# Side-chain choices in a minibinder for adenylate kinase

The target was adenylate kinase from Parabacteroides distasonis, an enzyme that interconverts adenine nucleotides.

Target sequence: MLNVVIFGAPGSGKGTQSELIIKEYGLDHISTGDVLRGEMKAETELGKIAKDYIEKGQLVPDELIVDMLANVLDSKKPAKGVIFDGFPRTIPQAKALKKMLNERGTDVSVMLNLQVEEEELIKRLLERGKVSGRSDDNLETIKSRLDVYHTQTAPLADYYVGEGKHVAIKGMGTIEEIFGRIKEAVNNVK

Starting 63-residue minibinder: RPFSLSKKEISRIITELKPFPEFAHFMMFMEDLYEVESLDDLNSNGQRLLFKHYQRMMALANQ

Computed backbone of the complex, before any changes:
């Protein structure tokens, strides 16, 4: 069972690389958004609770999101493994994910940390802003978003380093070059 | 009638919310939930949720 956690800052190309990983290894993709929308659309007990938090402008508690992920895994029964996108976002979530996977006889296999230099991320996002006119693609907002991302992810990177599962992926180069580094990392833990 | 926020209103909300530690998690949660790379791309429901969160955080800041 190959279970991948993937991290990447805004502008890093994480989405493109995730698609390649899914195709190459036959993984199921599980995002927080897919899980929440699926539970709410199905009007499950957990979905109704989550909808109430969302309608009040509140974050859905980490524990509820983990419970929903467990239901999705039990229902879908991934054959080859899972790529987790947008999860975990906190240390409690990372520990809950580990417990959930251990209860199912598996674990996180690797945490792929897609790294792009901040100056390159700023350049990519500023160029996107020139084309699209997005209010959050100005220099001040971009720097704020990157600060938020790094503040959130630094403890998670340390957590996975402590478990021997963190792999830094150089996110500079062509899509194919970056994916080659990802394949090397994933094949080392198969 | 659909709820709507202008780009300037979204930008101001982001600026005013970024000092709150919870905002980091909220912003990424919203982007994941609505599958967007920018809060400017939120649909009407997402914009309502963003505004509700803003109202809640401002109320807490005034205690």
């Amino acid at each position: 069972m190959l279970n991948v956690v993937i991290f990447g800052a805004p502008g890093s190309g994480k989405g493109t690389q995730s698609e390649l990983i899914i195709k190459e290894y036959g993984l199921d993709h599980i995002s927080t958004g897919d899980v929440l929308r699926g539970e709410m659309k199905a009007e499950t007990e957990l979905g109704k609770i989550a909808k109430d938090y969302i309608e009040k402008g509140q974050l859905v508690p980490d524990e509820l999101i983990v419970d929903m992920l467990a239901n999705v895994l039990d229902s879908k029964k991934p054959a080859k493994g899972v790529i987790f996108d947008g999860f975990p976002r906190t240390i409690p979530q990372a520990k809950a994910l580990k417990k959930m996977l251990n209860e199912r006889g598996t674990d996180v296999s690797v945490m792929l940390n897609l790294q792009v230099e901040e100056e390159e991320l700023i350049k990519r996002l500023l160029e996107r802003g020139k084309v699209s006119g997005r209010s959050d693609d100005n220099l001040e907002t971009i720097k704020s978003r990157l600060d938020v991302y790094h503040t959130q992810t630094a403890p998670l990177a340390d957590y996975y380093v402590g478990e021997g599962k963190h792999v830094a992926i150089k996110g500079m180069g062509t899509i194919e070059e970056i994916f080659g580094r990802i394949k090397e990392a994933v094949n080392n833990v198969k | 009638r659909p709820f709507s926020l202008s780009k300037k209103e979204i930008s101001r909300i982001i600026t005013e919310l970024k000092p709150f530690p919870e905002f980091a998690h909220f912003m990424m949660f919203m982007e994941d939930l609505y599958e967007v790379e920018s809060l400017d791309d939120l649909n009407s429901n997402g914009q309502r949720l963003l505004f509700k969160h803003y109202q809640r955080m401002m109320a807490l800041a005034n205690q």

The site on the target combined a hydrophobic patch (Leu36, Ile54, Leu59, Val60) with many arginines (Arg37, Arg89, Arg128, Arg134, Arg145). The binder faced it mainly with helix 2, the following loop and helix 3. All structures and binding effects here were computed, and would need confirming by experiment.

Each step was compared with the reference, meaning the best design up to that point. Target residues are labelled as such; all others belong to the binder.

## 1. S38H/D40Y

Relative to the starting reference, S38H/D40Y made the predicted interaction much stronger. In the loop, Ser38 and Asp40 had hydrogen-bonded to target Asp136 and Ser135, respectively. His38 instead rested against target Thr141, which Tyr40 only grazed. Farther away, Lys18 gained a hydrogen bond to target Ser144, suggesting a wider adjustment of the fit. Neither mutation could be credited alone, and both were carried forward.

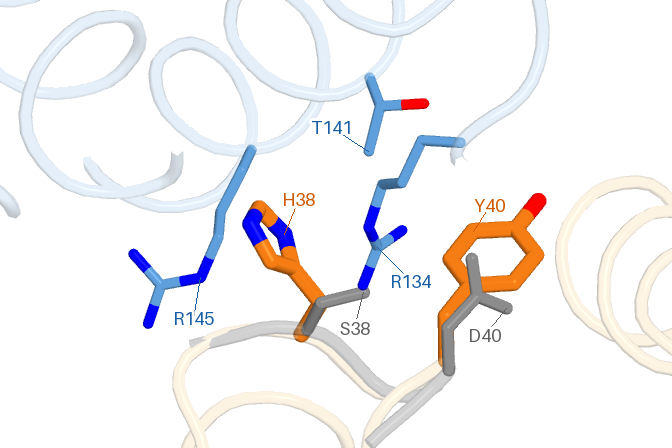
D40Y and S38H near target Arg134, Thr141 and Arg145, with the old binder overlaid on the new pose (old side chains gray, new ones orange, target residues blue). The close-ups each come from a single predicted structure, whose polar contacts are dashed; the text goes by what most predictions agree on, which may be fewer bonds.

## 2. K7H/A24V/H38E

With K7H/A24V/H38E on the binder, predicted affinity fell far below the reference. In helix 1, His7 gained contact with target Arg134, while Val24 in helix 2 touched target Val148 instead of Gln152. Glu38 traded packing on target Thr141 for a salt bridge to target Arg134. Lost packing by Met28 and Leu33 may have outweighed these gains.

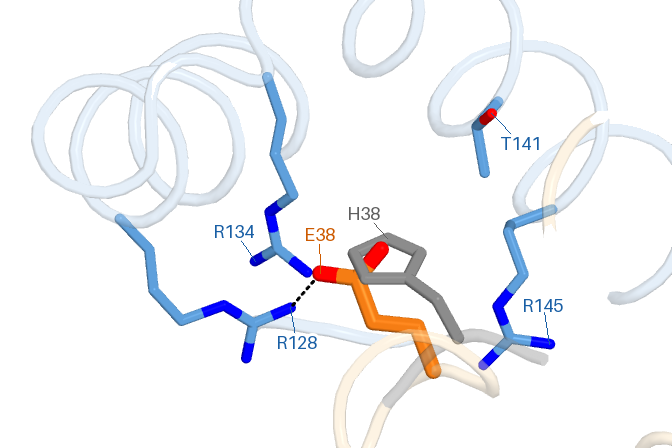
H38E among target Arg128, Arg134, Thr141 and Arg145.

## 3. D32S/L33V/E37Y

Per the model, binding after D32S/L33V/E37Y moved sharply downward from the reference. In helix 2, Asp32 had formed a salt bridge with target Arg89, and Leu33 had touched target Ile54. In the loop, Glu37 had paired with target Arg128. The variant could not be placed reliably, plausibly because it removed acids facing a positively charged surface.

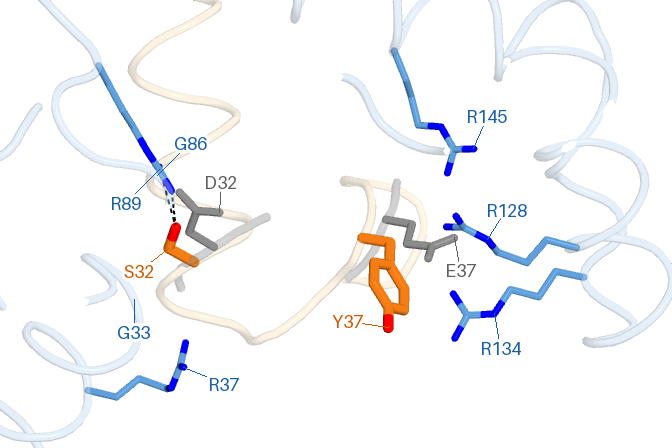
E37Y and D32S with target Arg37, Arg89, Arg128 and Arg145.

## 4. E31I

Computed against the reference, E31I was negative for binding. Glu31 in helix 2 had formed a salt bridge with target Arg145, whereas isoleucine could only lie against it. Although Glu37 picked up a bridge to that arginine, glutamate apparently suited position 31 better than a branched hydrocarbon.

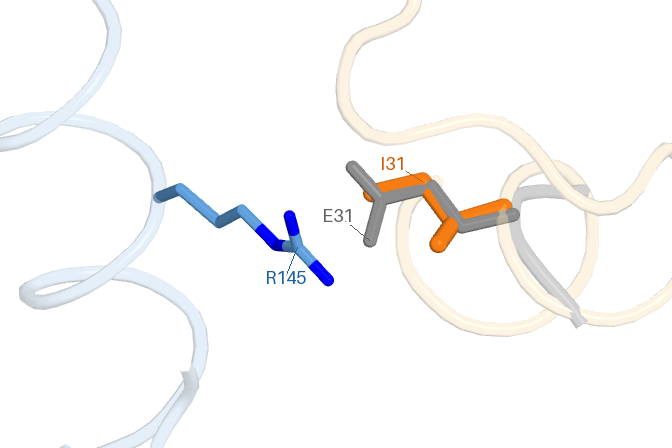
E31I beside target Arg145.

## 5. F26L/D41R/H53R

Put simply, F26L/D41R/H53R was predicted to make the binder stick far less tightly than the reference. Phe26 had covered target Leu59, Asp41 had paired with target Arg134, and His53 in helix 3 had hydrogen-bonded to the backbone of target Gly57. No dependable pose emerged. Repulsion from the reversed charge at position 41 was one possible cause.

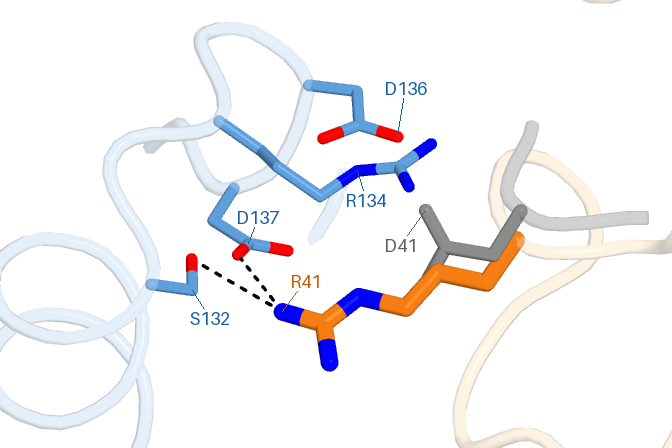
D41R near target Arg134, Asp136 and Asp137.

## 6. E31A/D32W

The E31A/D32W variant was compared with the reference, and its modelled binding was judged much worse. The mutations removed the helix 2 acids that had paired with target Arg145 and Arg89, and the binder's placement became uncertain. Lost charge, crowding by tryptophan, or both could have been responsible.

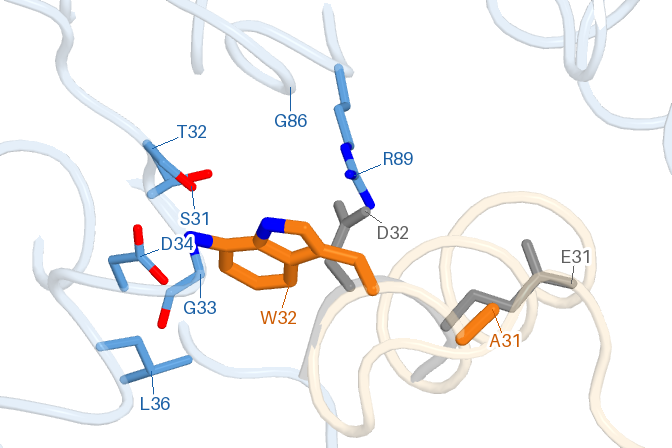
D32W and E31A with target Thr32, Gly33 and Arg89.

## 7. E37D

Relative to the reference, E37D made the predicted interaction neither stronger nor weaker. The shorter acid bridged to target Arg134 instead of Arg128 and kept the backbone hydrogen bond to target Arg145. Neighbouring arginines seemingly offered the loop interchangeable partners. The reference retained Glu37.

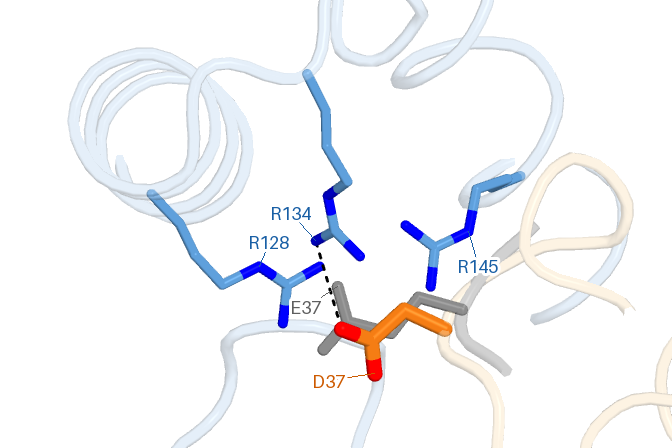
E37D among target Arg128, Arg134 and Arg145.

## 8. H25E/Y34Q/H38S

With H25E/Y34Q/H38S on the binder, computed affinity increased over the reference. In helix 2, Glu25 preserved histidine's contacts with target Leu59, Thr90 and Gln152 and added a hydrogen bond to target Gln93, despite the like charge of target Asp62 nearby. Gln34 brushed target Arg37, where tyrosine had made no lasting contact, and the restored Ser38 touched the target only lightly. Arg48 also gained a salt bridge to target Glu55. The new polar contacts may have helped, although no mutation was isolated. All three were carried forward.

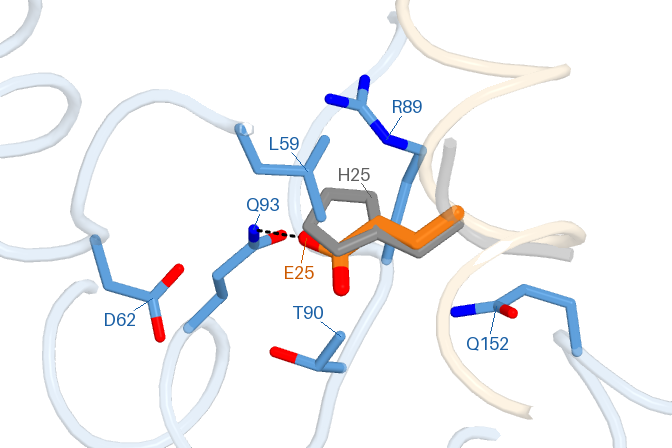
H25E with target Leu59, Asp62, Thr90 and Gln93.

## 9. D32H/S38K/R56I

Modelled binding after D32H/S38K/R56I dropped steeply from the new reference. Asp32 had engaged target Thr32, Gly33, Arg37 and Arg89, and Arg56 in helix 3 had leaned on target Gln58. The variant's position was unresolved. Removing an acid while adding lysine to the loop probably matched the target's arginines poorly.

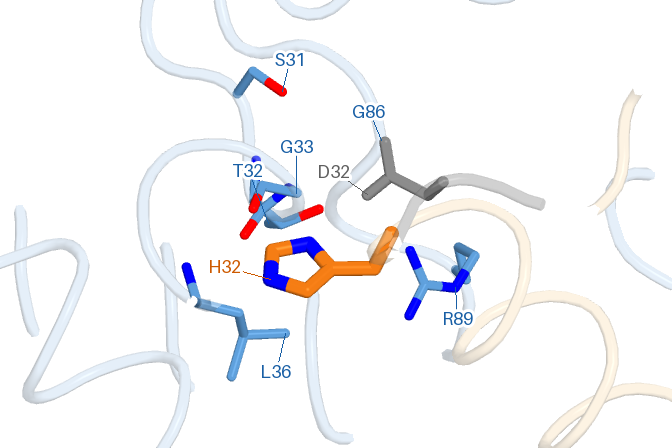
D32H, overlaid on the earlier pose, near target Thr32, Gly33 and Arg89.

## 10. E37W/H53S

The computed outcome of E37W/H53S was strongly negative for binding, relative to the reference. Tryptophan could not reproduce the salt bridge from Glu37 to target Arg128, and serine was perhaps too short to reach target Gly57 as His53 had. Without a trustworthy pose, both explanations remained tentative.

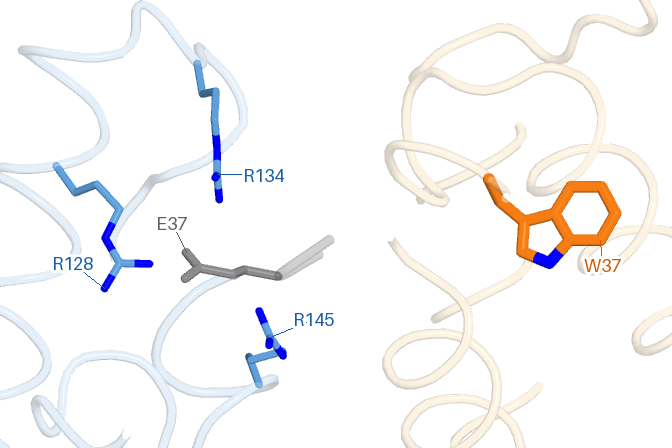
E37W, overlaid on the earlier pose, near target Arg128, Arg134 and Arg145.

## 11. E25D/E37D/H53F

In short, E25D/E37D/H53F was expected to make the binder hold less tightly than the reference. Asp25 gained a salt bridge to target Arg89 while Asp32 lost its own, hinting at competition between the acids. Asp37 kept glutamate's contacts, but Phe53 lost the hydrogen bond to target Gly57. A new salt bridge thus did not guarantee a net gain.

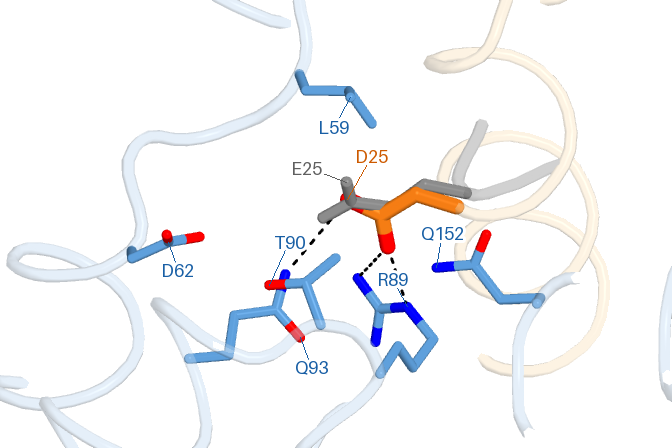
E25D with target Arg89, Thr90 and Gln93.

## 12. E35A/D41L

Set against the reference, E35A/D41L was judged far worse in predicted binding. Glu35 and Asp41 in the loop had formed salt bridges with target Arg37 and Arg134. Ala35 made no persistent contact, and Leu41 merely skimmed target Asp136. The lost bridges apparently mattered more than any relief of repulsion from target Asp34 and Asp136.

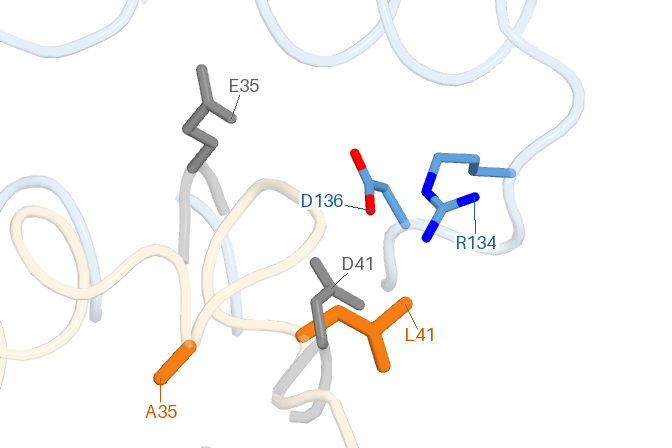
D41L and E35A with target Arg134 and Asp136, the old binder overlaid on the new pose.

## 13. H53F

Relative to the reference, H53F made the modelled interaction weaker. Phenylalanine still lay against target Gly57, but lacked the ring nitrogens that let histidine hydrogen-bond to its backbone. Phe29 also lost contact with target Leu59, as in step 11. This isolated mutation suggested that histidine's polarity mattered in addition to its flat shape.

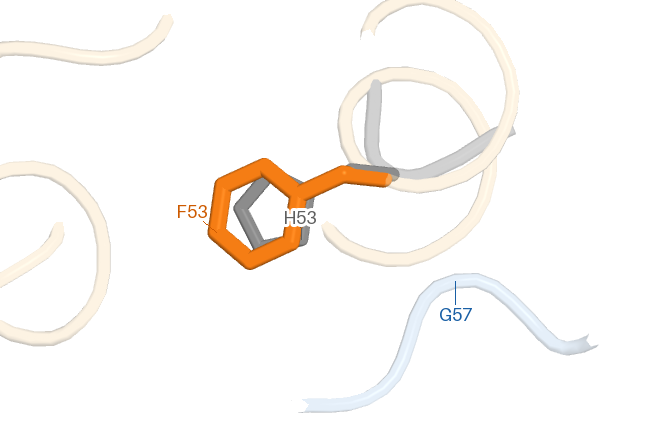
H53F beside target Gly57.

## 14. A24F/E31D

With A24F/E31D on the binder, predicted affinity decreased greatly from the reference. Phe24 spread across target Val148, Tyr149 and Gln152, of which alanine had touched only the last, and Asp31 kept the bridge to target Arg145. However, Glu25 lost its bond to target Gln93, and Met28 lost contact with target Gln152. The large ring may have displaced its helix 2 neighbours, though the shortened acid could also have contributed.

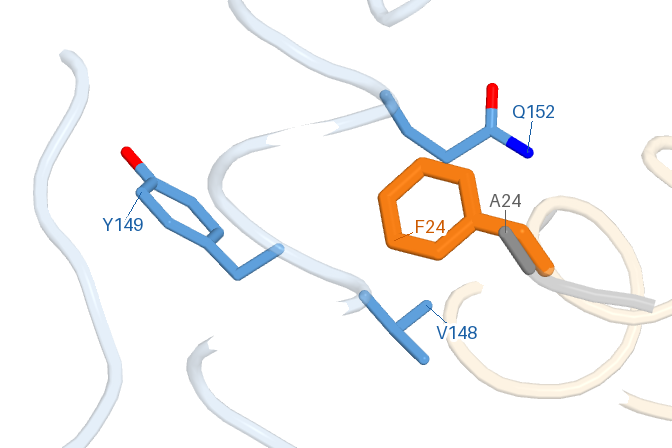
A24F with target Val148, Tyr149 and Gln152.

## 15. M28Q/R56E

According to the model, M28Q/R56E moved binding far below the reference. Met28 had nestled against target Arg89, Tyr149 and Gln152, but the more polar glutamine reached only the arginine. Glu56 stayed against target Gln58 and added a hydrogen bond to it. Losing methionine's packing was a plausible cause, although it could not be separated from the charge reversal.

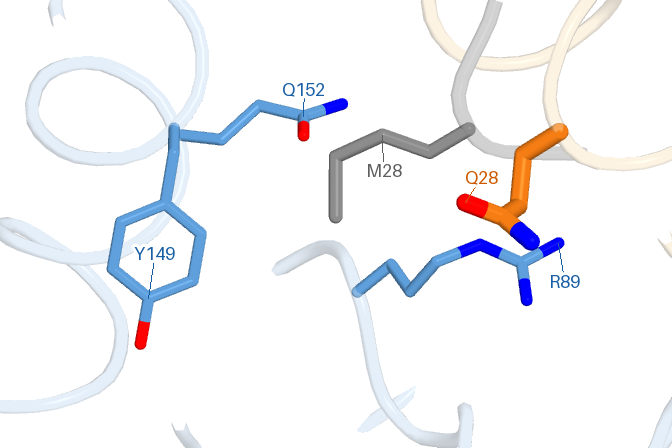
M28Q with target Arg89, Tyr149 and Gln152.

## 16. L49I

Computed against the reference, L49I was positive for binding. Leu49 in helix 3 had touched target Ile54 and Glu55, and isoleucine kept only the former. Leu33 regained contact with target Ile54, Lys7 exchanged a hydrogen bond to target Ser135 for a salt bridge to target Asp136, and Arg48 lost its bridge to target Glu55. Different branching may have improved the hydrophobic fit, but these mixed changes gave no clear explanation. The mutation was carried forward.

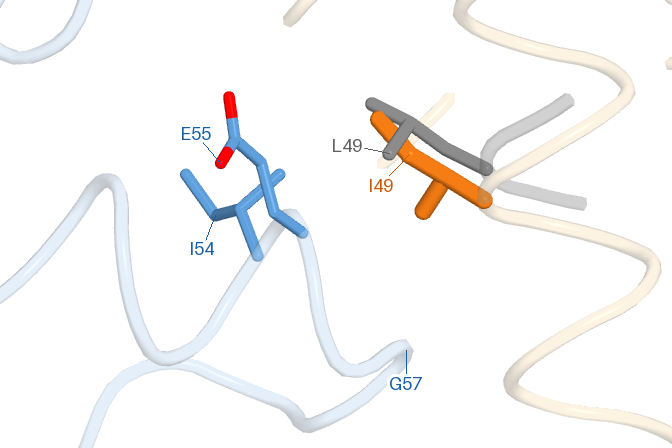
L49I near target Ile54, Glu55 and Gly57.

## 17. F29L/D32N/L33M

Simply put, F29L/D32N/L33M gave a much looser predicted grip than the new reference. Phe29 had spanned target Leu36, Ile54, Leu59 and Val60, whereas leucine reached only target Leu59. Neutral Asn32 made hydrogen bonds but no salt bridge to target Arg89. Met33 added contact with target Met40, apparently too little to offset the lost ring and charge.

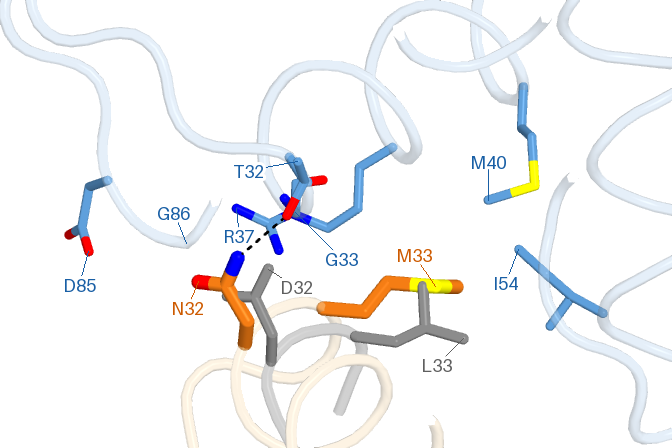
D32N and L33M with target Thr32, Arg37, Met40 and Ile54.

## 18. F29T/D32A/S38D

When F29T/D32A/S38D was weighed against the reference, its computed binding was judged much worse. No reliable complex was obtained. Threonine was probably too small to cover the hydrophobic patch, and alanine could not pair with target Arg89. An added acid at the lightly engaged position 38 did not rescue the variant.

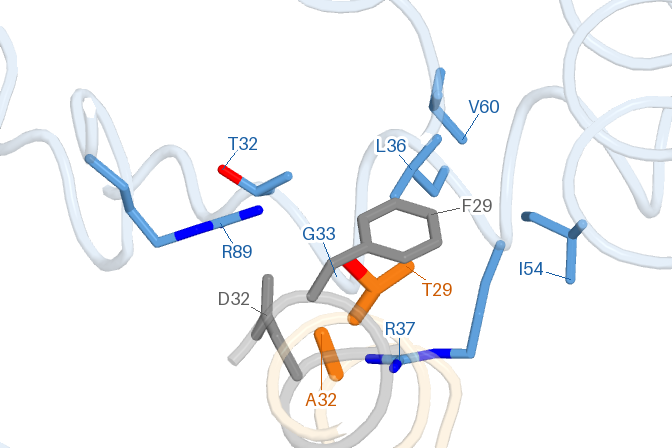
D32A and F29T with target Leu36, Ile54, Val60 and Arg89.

## What this target wanted from a binder

The best design came from step 16. It carried H25E/Y34Q/D40Y/L49I and ranked far above the start in predicted binding.

Final sequence: RPFSLSKKEISRIITELKPFPEFAEFMMFMEDLQEVESLYDLNSNGQRILFKHYQRMMALANQ

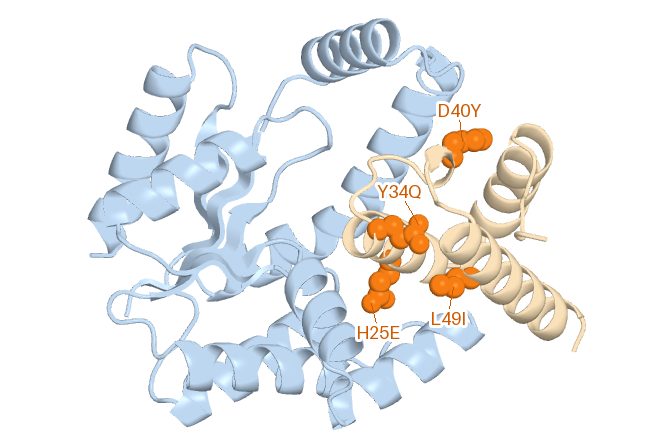
The whole final complex, with the target pale blue, the binder pale orange and side chains that differ from the start as orange spheres.

The predictions favored a hydrophobic centre bordered by acids. Phe26, Phe29, Leu33 and Ile49 covered the target's hydrophobic patch, while Met28 lay against target Tyr149. Among these, only the preference for isoleucine over leucine at position 49 was tested alone.

Around that centre, Asp32, Glu35, Glu37 and Asp41 paired with target Arg89, Arg37, Arg128 and Arg134, respectively. Every variant replacing Asp32 fared far worse, though each carried other mutations. Position 37 accepted either acid. Position 31 preferred glutamate to isoleucine, although its salt bridge was absent from the final model. Position 53 favored histidine, which could bond to the backbone of target Gly57. Glu25, Gln34 and Tyr40 arrived in favorable combinations, so their individual value remained uncertain.

The predictions argued against neutralizing or reversing the acids facing target arginines, shrinking Phe29, making position 28 polar, or enlarging Ala24, with the caution that most of this evidence came from combined mutations.